Biochemist: A phenylalanine on one of the target's helices stands out at this site, with hydrophobic neighbours on one side and acidic ones on another. The target is a plasmid stabilization system protein from Methylococcales, and the binder is a nanobody.

Target: MPELANVRITANFSRNLDDIESFFAQLSQPKQFESLLDQLFDTIIPNLQQFPLIGKDFLAELPGSVEGITTLQKIKARMSENASIRQYTSKDYLVLYLHKDQEITLLAIKHHRQLYFHVR

Starting nanobody: QVKLEESGGGLVQAGGSLRLSCAASERKAAMFDVAWFRQAPGAEREFVAVIGAFTDKTYYADSVKGRFTISRDNAKVTVYLQMNNLKREDTAVYFCAVTLGSPLSPDESDMDYWGQGTQVTVSS

Predicted complex (target, then binder):
């Protein structure tokens, strides 16, 4: 049987989720956050486990400040040759993740209406 | 914020079994690795077992391998520690904790949220 990739999150990804939850709470739409969790557990994470390369290479698609690009390029330079930073796109959300070997690390998540990933 | 609630501790005779539970208050906790630690009187808190968030990979301290089993329910909100063939040296307060995707180097300083602890006492 093909082995599924391990999936882990980062502190930054968790903070992004908290920010999205707070956003929907302020709009009195907590069910929208529950919908995001449904998408993560039922669709996004299983797709990343089965198809770790499904996302686009994020550095090839990155418009942004020189400082933002430089930070991600420094991270890439420290990664092994078979690692990549990728972007998974769903209807409402974009997920930034690191893929290496059998491991997926969720780095950031944003709603499509946000201009930038917030990575701290 | 994630609340963790341990249960299932108690007094048991050596050779006996207990099952500890760690229930999380929020669904997002299912995305975290969950670890059990324990602290005997006068000792430092020590790692016992960890289960990974999505693949359910497990790791155990050498002192408990073959006797303890960590697992997660299908709803992914409760983690269990099945403790078999208990020994007096297993007497401790047992804590569950969650970590945000750090490398599986289960140091207590890497944990983001902790439960209150549940006492396990093994009598001879």
């Amino acid at each position: 049987m093909p082995e599924l990739a391990n999936v882990r999150i980062t502190a930054n990804f968790s903070r992004n989720l908290d920010d999205i939850e707070s956003f929907f709470a302020q709009l009195s739409q907590p069910k929208q956050f529950e919908s995001l969790l449904d998408q993560l557990f039922d669709t996004i994470i299983p797709n990343l486990q089965q198809f770790p390369l499904i996302g686009k290479d994020f550095l090839a698609e990155l418009p942004g400040s020189v400082e933002g690009i430089t930070t991600l390029q420094k991270i890439k330079a420290r990664m092994s040759e078979n690692a990549s930073i990728r972007q998974y796109t769903s209807k409402d959300y974009l997920v930034l993740y690191l893929h290496k070997d059998q491991e997926i690390t969720l780095l950031a998540i944003k709603h499509h209406r946000q201009l930038y990933f917030h990575v701290r | 914020q994630v609340k963790l609630e341990e249960s299932g501790g108690g007094l048991v005779q050596a050779g006996g079994s207990l099952r500890l539970s760690c229930a999380a208050s929020e669904r997002k906790a299912a995305m975290f690795d969950v670890a059990w630690f324990r602290q005997a009187p006068g000792a430092e808190r020590e790692f016992v077992a960890v289960i990974g968030a999505f693949t359910d990979k497990t790791y155990y301290a050498d002192s408990v391998k073959g006797r303890f089993t960590i697992s997660r329910d299908n709803a992914k909100v409760t983690v269990y520690l099945q403790m078999n063939n208990l020994k007096r040296e297993d007497t401790a307060v047992y804590f569950c904790a969650v970590t945000l995707g750090s490398p599986l180097s289960p140091d207590e300083s890497d944990m983001d949220y902790w439960g209150q602890g549940t006492q396990v006492t093994v009598s001879s």

How do they meet?

Structural biologist: Every structure and outcome here is computed, not measured, with effects judged from how a model rates the interface. That phenylalanine is the target's Phe41, touched by the binder's Ala30 and Met31 in CDR1 and Phe54 in CDR2. Numbering runs sequentially along each chain, without an antibody scheme.

Biochemist: The binder's Phe54 lies against the target's Val7, Phe41 and Ile45. What does phenylalanine 54 to leucine do?

Structural biologist: It is expected to reduce affinity sharply. No reliable binding arrangement emerges, so I can only infer that leucine covers this hydrophobic patch less well.

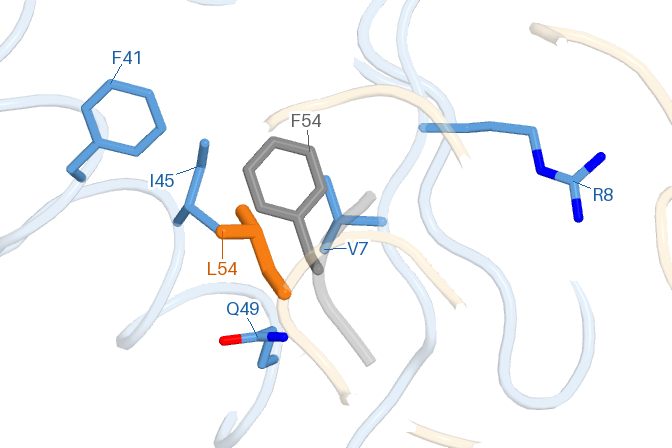
Phenylalanine 54 to leucine, with the old side chain gray, the new one orange, and target residues including Val7, Phe41 and Ile45 blue. These views use one predicted model apiece and draw its polar contacts as dashes; the text follows the consensus of the predictions, so the two can differ.

Biochemist: In CDR1, Arg27 forms salt bridges with the target's Glu34 and Asp38 and leans on Leu37. How about arginine 27 to phenylalanine?

Structural biologist: A large reduction in affinity is expected. The nanobody cannot be placed with confidence, perhaps because a neutral ring cannot pair with those acids.

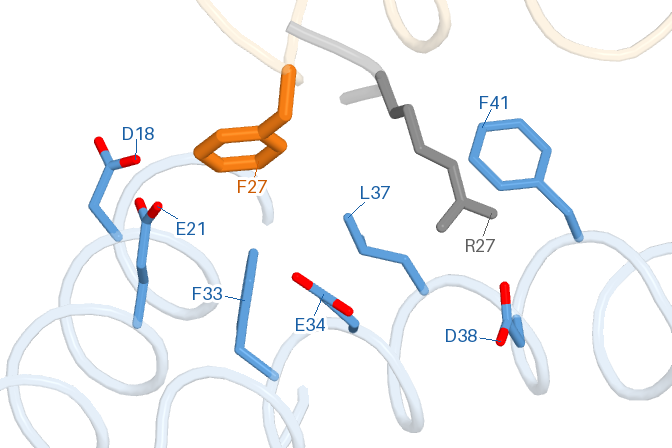
Arginine 27 to phenylalanine, with the target's Glu34, Leu37 and Asp38.

Biochemist: Back at the target's Val7, Phe41 and Ile45, what about phenylalanine 54 to valine?

Structural biologist: Predicted affinity falls steeply, and the pose is uncertain. Valine may be too short to span the patch.

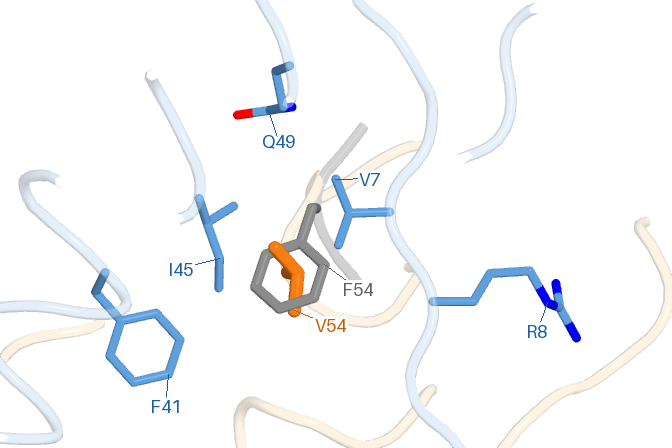
Phenylalanine 54 to valine, with the target's Val7, Phe41 and Ile45.

Biochemist: In CDR3, Leu100 touches the target's Ala11 and Ser14. What follows from leucine 100 to threonine?

Structural biologist: This step is expected to enhance affinity, and it gives us the current lead. Thr100 touches Ser14, while the binder's Pro103 gains contact with the target's Arg8. A smaller, partly polar residue may suit that surface.

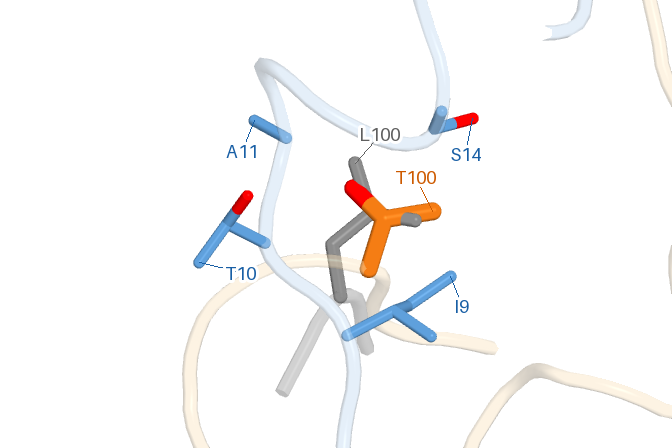
Leucine 100 to threonine, with the target's Ala11 and Ser14.

Biochemist: With Thr100 in place, Phe54 holds its patch and also has a backbone hydrogen bond to the target's Gln49. And phenylalanine 54 to methionine?

Structural biologist: Reduced affinity is expected. Methionine keeps that bond and touches the target's Val7, Arg8 and Ile45, but misses Phe41, which may be the cost.

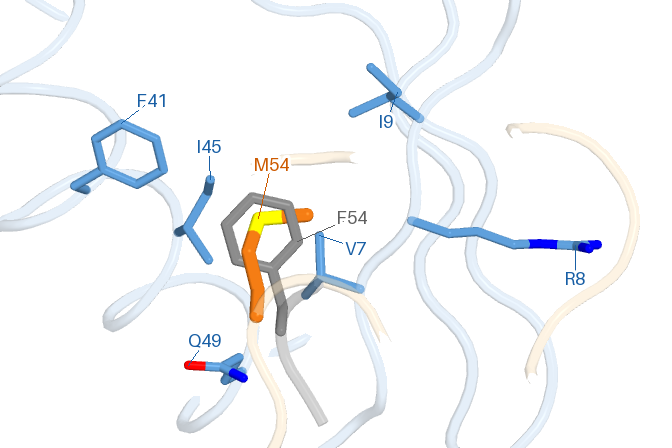
Phenylalanine 54 to methionine, with the target's Val7, Arg8, Phe41 and Ile45.

Biochemist: The binder's Met31 nestles among the target's Ile9, Leu17, Leu40 and Phe41. What of methionine 31 to glutamate?

Structural biologist: That is expected to reduce affinity greatly. There is no dependable pose, but burying a charge among oily side chains is usually costly.

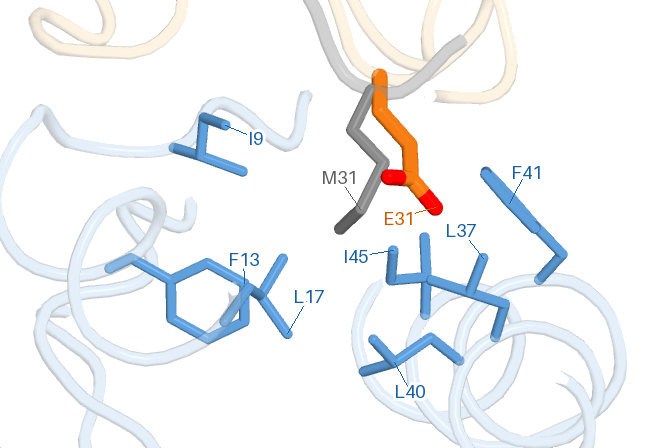
Methionine 31 to glutamate, overlaid on the earlier design's pose, with the target's Ile9, Leu17, Leu40 and Phe41.

Biochemist: How does arginine 27 to leucine fare, where arginine meets the target's Glu34, Asp38 and Leu37?

Structural biologist: Expected affinity is much reduced, with no convincing placement. Leucine could match Leu37 chemically, but presumably offers the acids nothing.

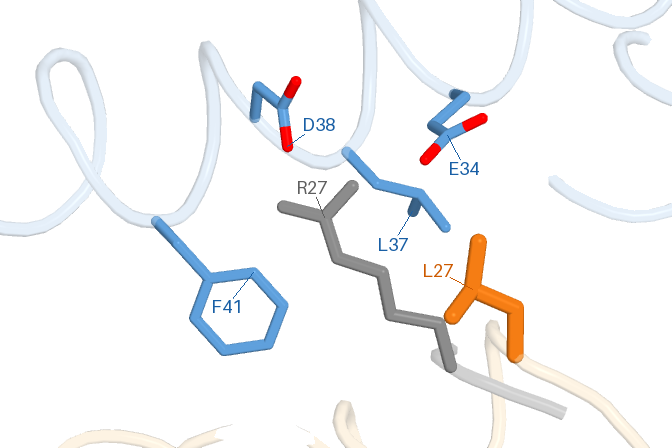
Arginine 27 to leucine, with the target's Glu34, Leu37 and Asp38.

Biochemist: The binder's Ala30 rests on the target's Phe41. What happens with alanine 30 to arginine?

Structural biologist: Enhanced affinity is expected, so Arg30 joins Thr100 in the current lead. It still touches Phe41, possibly laying more surface against the ring. Elsewhere, Arg27 gains a hydrogen bond to the backbone of the target's Glu34, Thr100 gains the target's Ile9 and Thr10, and Pro103 leaves Arg8, so the benefit may be partly indirect.

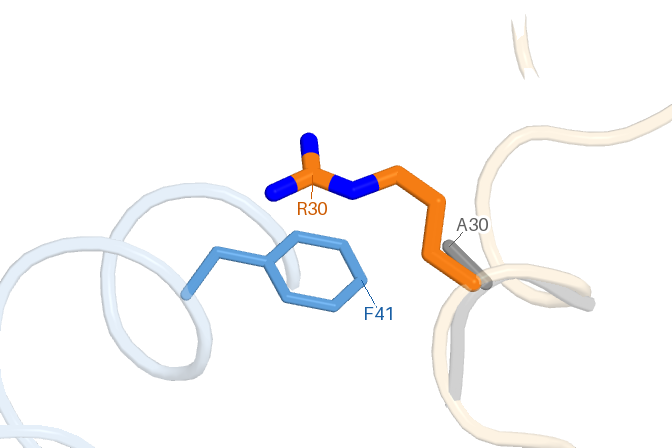
Alanine 30 to arginine, with the target's Phe41.

Biochemist: Arg27 now has that hydrogen bond alongside its salt bridges. What about arginine 27 to asparagine?

Structural biologist: The edit is expected to reduce affinity severely. Asparagine keeps only the target's Leu37, and Thr100 loses Thr10. A short, neutral amide apparently cannot stand in for the charge.

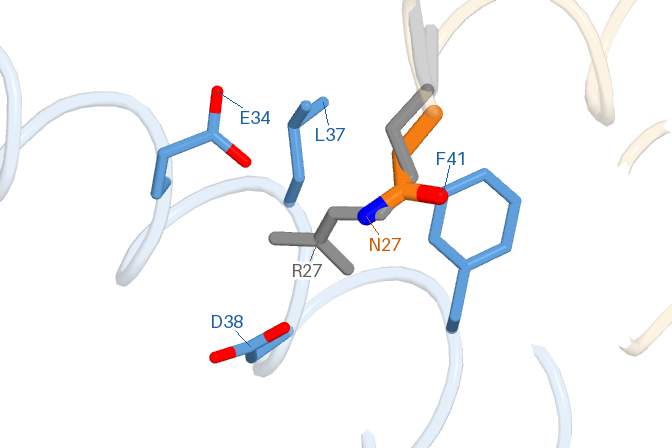
Arginine 27 to asparagine, with the target's Glu34, Leu37 and Asp38.

Biochemist: And phenylalanine 54 to arginine, replacing the ring on the target's Val7, Phe41 and Ile45?

Structural biologist: Modelled affinity drops far below the current lead's. No trustworthy complex emerges, and the hydrophobic patch probably accommodates a charge poorly.

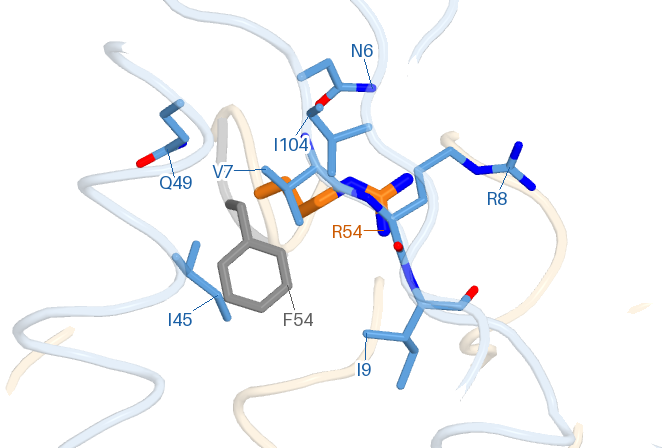
Phenylalanine 54 to arginine, overlaid on the earlier design's pose, with the target's Val7, Ile45 and Gln49.

Biochemist: What does arginine 27 to serine do, in place of the bridges to the target's Glu34 and Asp38?

Structural biologist: A steep reduction in affinity is expected. Serine hydrogen bonds to Glu34 and the binder's Arg30 bridges to Asp38, while Thr100 loses Thr10. The new bonds seem a poor substitute for one arginine engaging both acids.

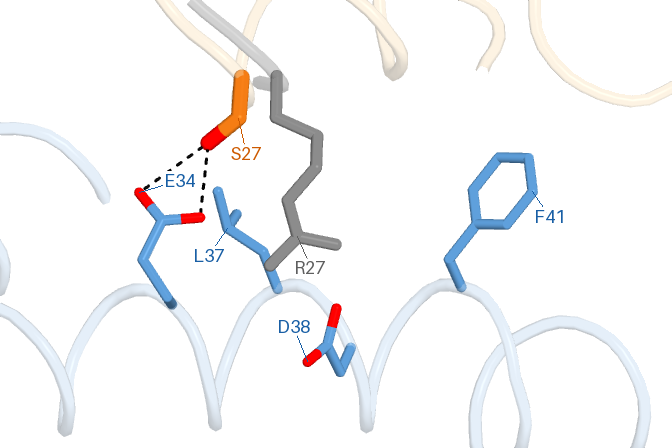
Arginine 27 to serine, with the target's Glu34 and Asp38.

Biochemist: The next step combines lysine 28 to arginine, arginine 30 to tryptophan and serine 102 to tyrosine. Lys28 pairs with the target's Asp18 and Glu21 and touches Leu37, Arg30 rests on Phe41, and Ser102 in CDR3 grazes Arg8. What results?

Structural biologist: Together they are expected to reduce affinity greatly. Arg28 keeps lysine's partners, Trp30 has no lasting contact, and Tyr102 reaches the target's Thr10 and Thr105. The binder's Arg27 gains Phe41 and its Asp33 bridges to Arg8, but Thr100 loses Ile9 and Thr10. The lost packing may matter, though no single edit can be blamed.

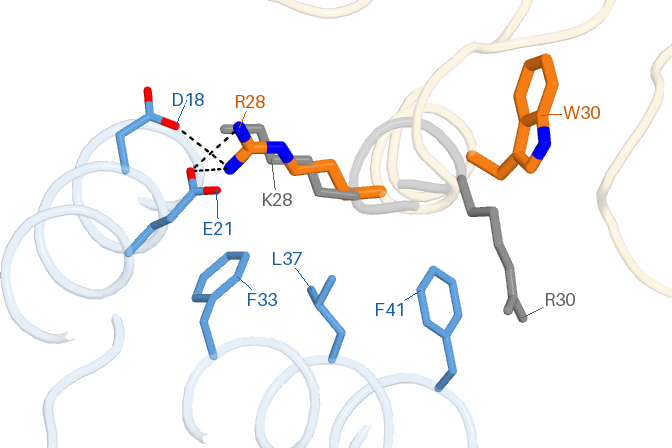
Lysine 28 to arginine and arginine 30 to tryptophan, with the target's Asp18, Glu21 and Phe41.

Biochemist: Now take phenylalanine 54 to histidine, threonine 55 to phenylalanine and threonine 100 to serine. Phe54 has its usual patch, Thr55 touches the target's Asn6, and Thr100 touches Ile9, Thr10 and Ala11.

Structural biologist: The combination is expected to reduce affinity. His54 keeps Val7 and Ile45 but loses Phe41 and the Gln49 bond, and Ser100 loses Ala11. Phe55 spreads over the target's Leu4, Ala5, Asn6 and Gln49, apparently without making up the difference.

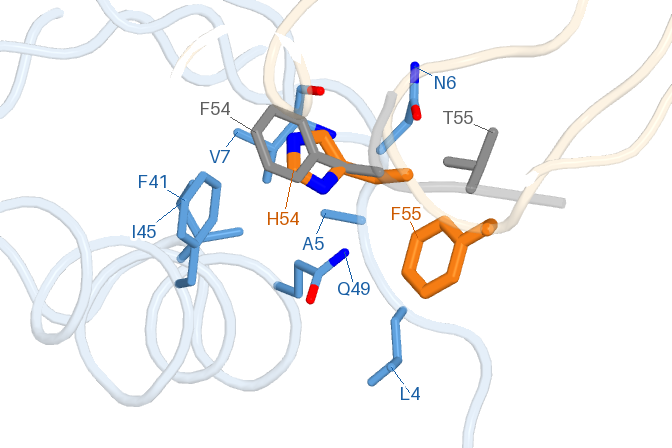
Phenylalanine 54 to histidine and threonine 55 to phenylalanine, with the target's Asn6, Val7, Phe41 and Gln49.

Biochemist: What about arginine 30 to valine, at the contact with the target's Phe41?

Structural biologist: Affinity is expected to be much reduced. Valine still touches Phe41, and the binder's Arg27 now does too, so the contacts do not explain it.

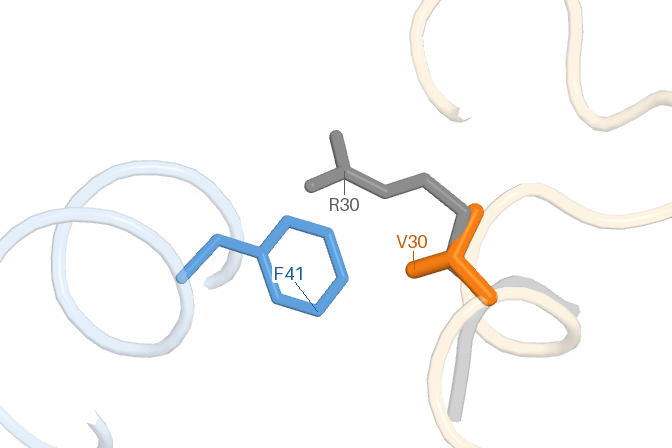
Arginine 30 to valine, with the target's Phe41.

Biochemist: How does phenylalanine 54 to valine fare in the current lead, where Phe54 has both its patch and the Gln49 bond?

Structural biologist: It is expected to reduce affinity sharply here too. Valine keeps the target's Val7 and Ile45 but loses Phe41 and that bond, suggesting insufficient reach. The binder's Met31 also loses Leu17, and Thr100 trades Thr10 for Ser14.

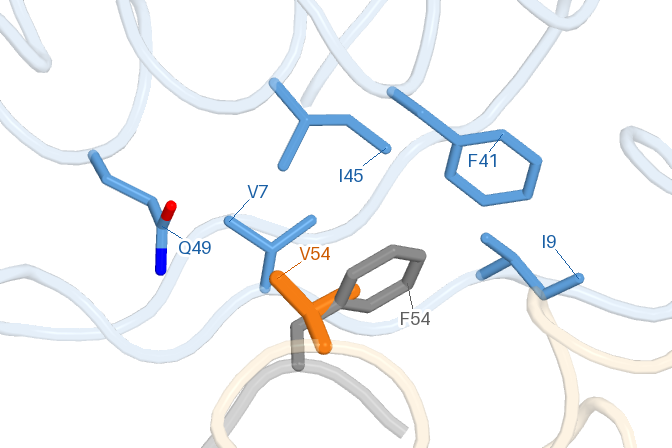
Phenylalanine 54 to valine, with the target's Val7, Phe41, Ile45 and Gln49.

Biochemist: And arginine 27 to tyrosine, where arginine pairs with the target's Glu34 and Asp38?

Structural biologist: The prediction is a large loss of affinity. Tyrosine lies against Glu34 and Leu37 and hydrogen bonds to Asp38, while the binder's Lys28 loses Leu37 and Thr100 loses Thr10. Every replacement at 27 lacks the positive charge, the likeliest common cause.

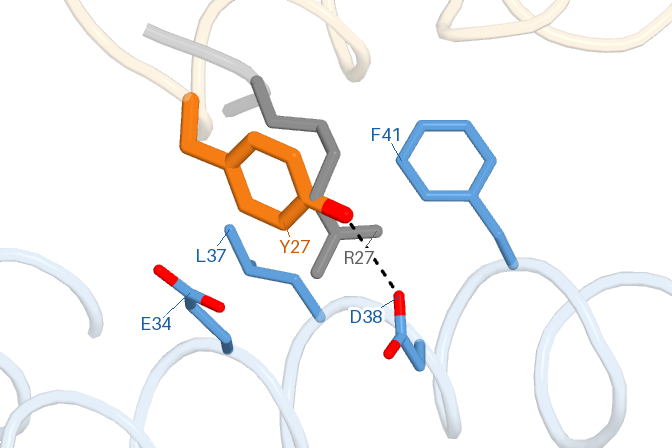
Arginine 27 to tyrosine, with the target's Glu34, Leu37 and Asp38.

Biochemist: Consider methionine 31 to leucine, phenylalanine 54 to leucine and glycine 101 to alanine. Met31 and Phe54 hold their patches around the target's Phe41, while Gly101 in CDR3 just brushes Arg8.

Structural biologist: Expected affinity is about unchanged, and the current lead stays. Leu31 keeps the target's Ile9, Leu40 and Phe41, Leu54 keeps only Val7 and Ile45, Ala101 has no persistent contact, and Thr100 loses Thr10. Leucine at 54 thus seems tolerable in some settings, though the contacts do not show why.

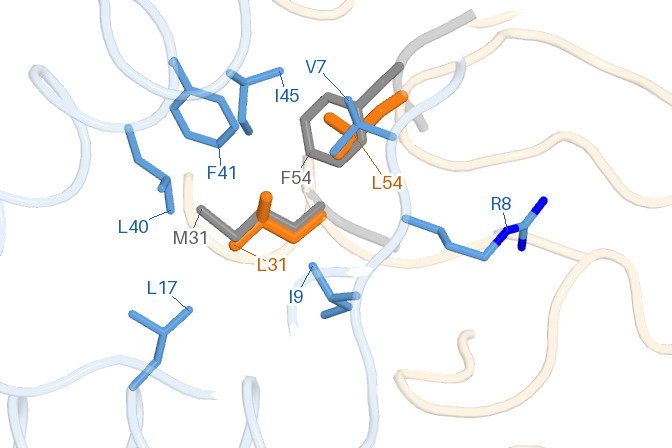
Methionine 31 to leucine and phenylalanine 54 to leucine, with the target's Val7, Ile9, Phe41 and Ile45.

Biochemist: What about methionine 31 to valine, phenylalanine 32 to tyrosine and lysine 57 to asparagine? Met31 sits in its hydrophobic cluster, Phe32 touches the target's Ile9, and Lys57 in CDR2 has no stable partner on the target.

Structural biologist: This step is expected to enhance affinity, and all three edits enter the current lead. Val31 keeps Ile9, Leu17 and Phe41, while Tyr32 and Asn57 hydrogen bond to the target's Ser14 and Asn6, respectively. Lys28 gains the target's Phe33, and Phe54 gains Ile9. Polar bonds around a preserved hydrophobic centre may help, but the edits' shares cannot be separated.

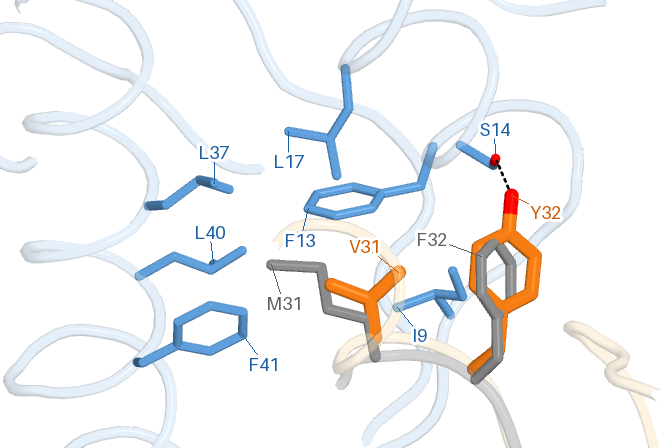
Methionine 31 to valine and phenylalanine 32 to tyrosine, with the target's Ile9, Ser14, Leu17 and Phe41.

Biochemist: Which design comes out best overall?

Structural biologist: That one, carrying Arg30, Val31, Tyr32, Asn57 and Thr100. Its expected affinity is greatly enhanced over the start, with moderate confidence in the modelled interface.

Final nanobody: QVKLEESGGGLVQAGGSLRLSCAASERKARVYDVAWFRQAPGAEREFVAVIGAFTDNTYYADSVKGRFTISRDNAKVTVYLQMNNLKREDTAVYFCAVTTGSPLSPDESDMDYWGQGTQVTVSS

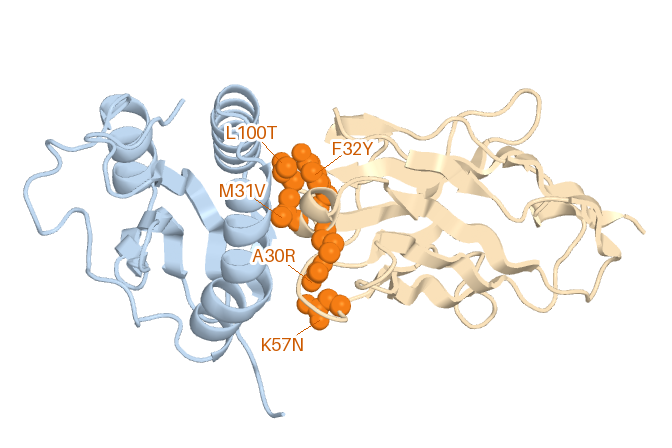
The final complex, with the target pale blue, the binder pale orange, and side chains that differ from the start as orange spheres.

Biochemist: So what does this target want from a binder?

Structural biologist: The predictions favor hydrophobic packing around the target's Phe41, from phenylalanine at binder position 54 and a nonpolar residue at 31, with arginine at 30 alongside. They favor Arg27 against the target's Glu34 and Asp38. Lys28 likewise pairs with Asp18 and Glu21, though the need for its charge is untested. At the rim, they prefer threonine to leucine at 100, and the hydrogen-bonding Tyr32 and Asn57 as a set with Val31. They argue against neutral residues at 27, valine at 30, glutamate at 31, and a short or charged side chain at 54.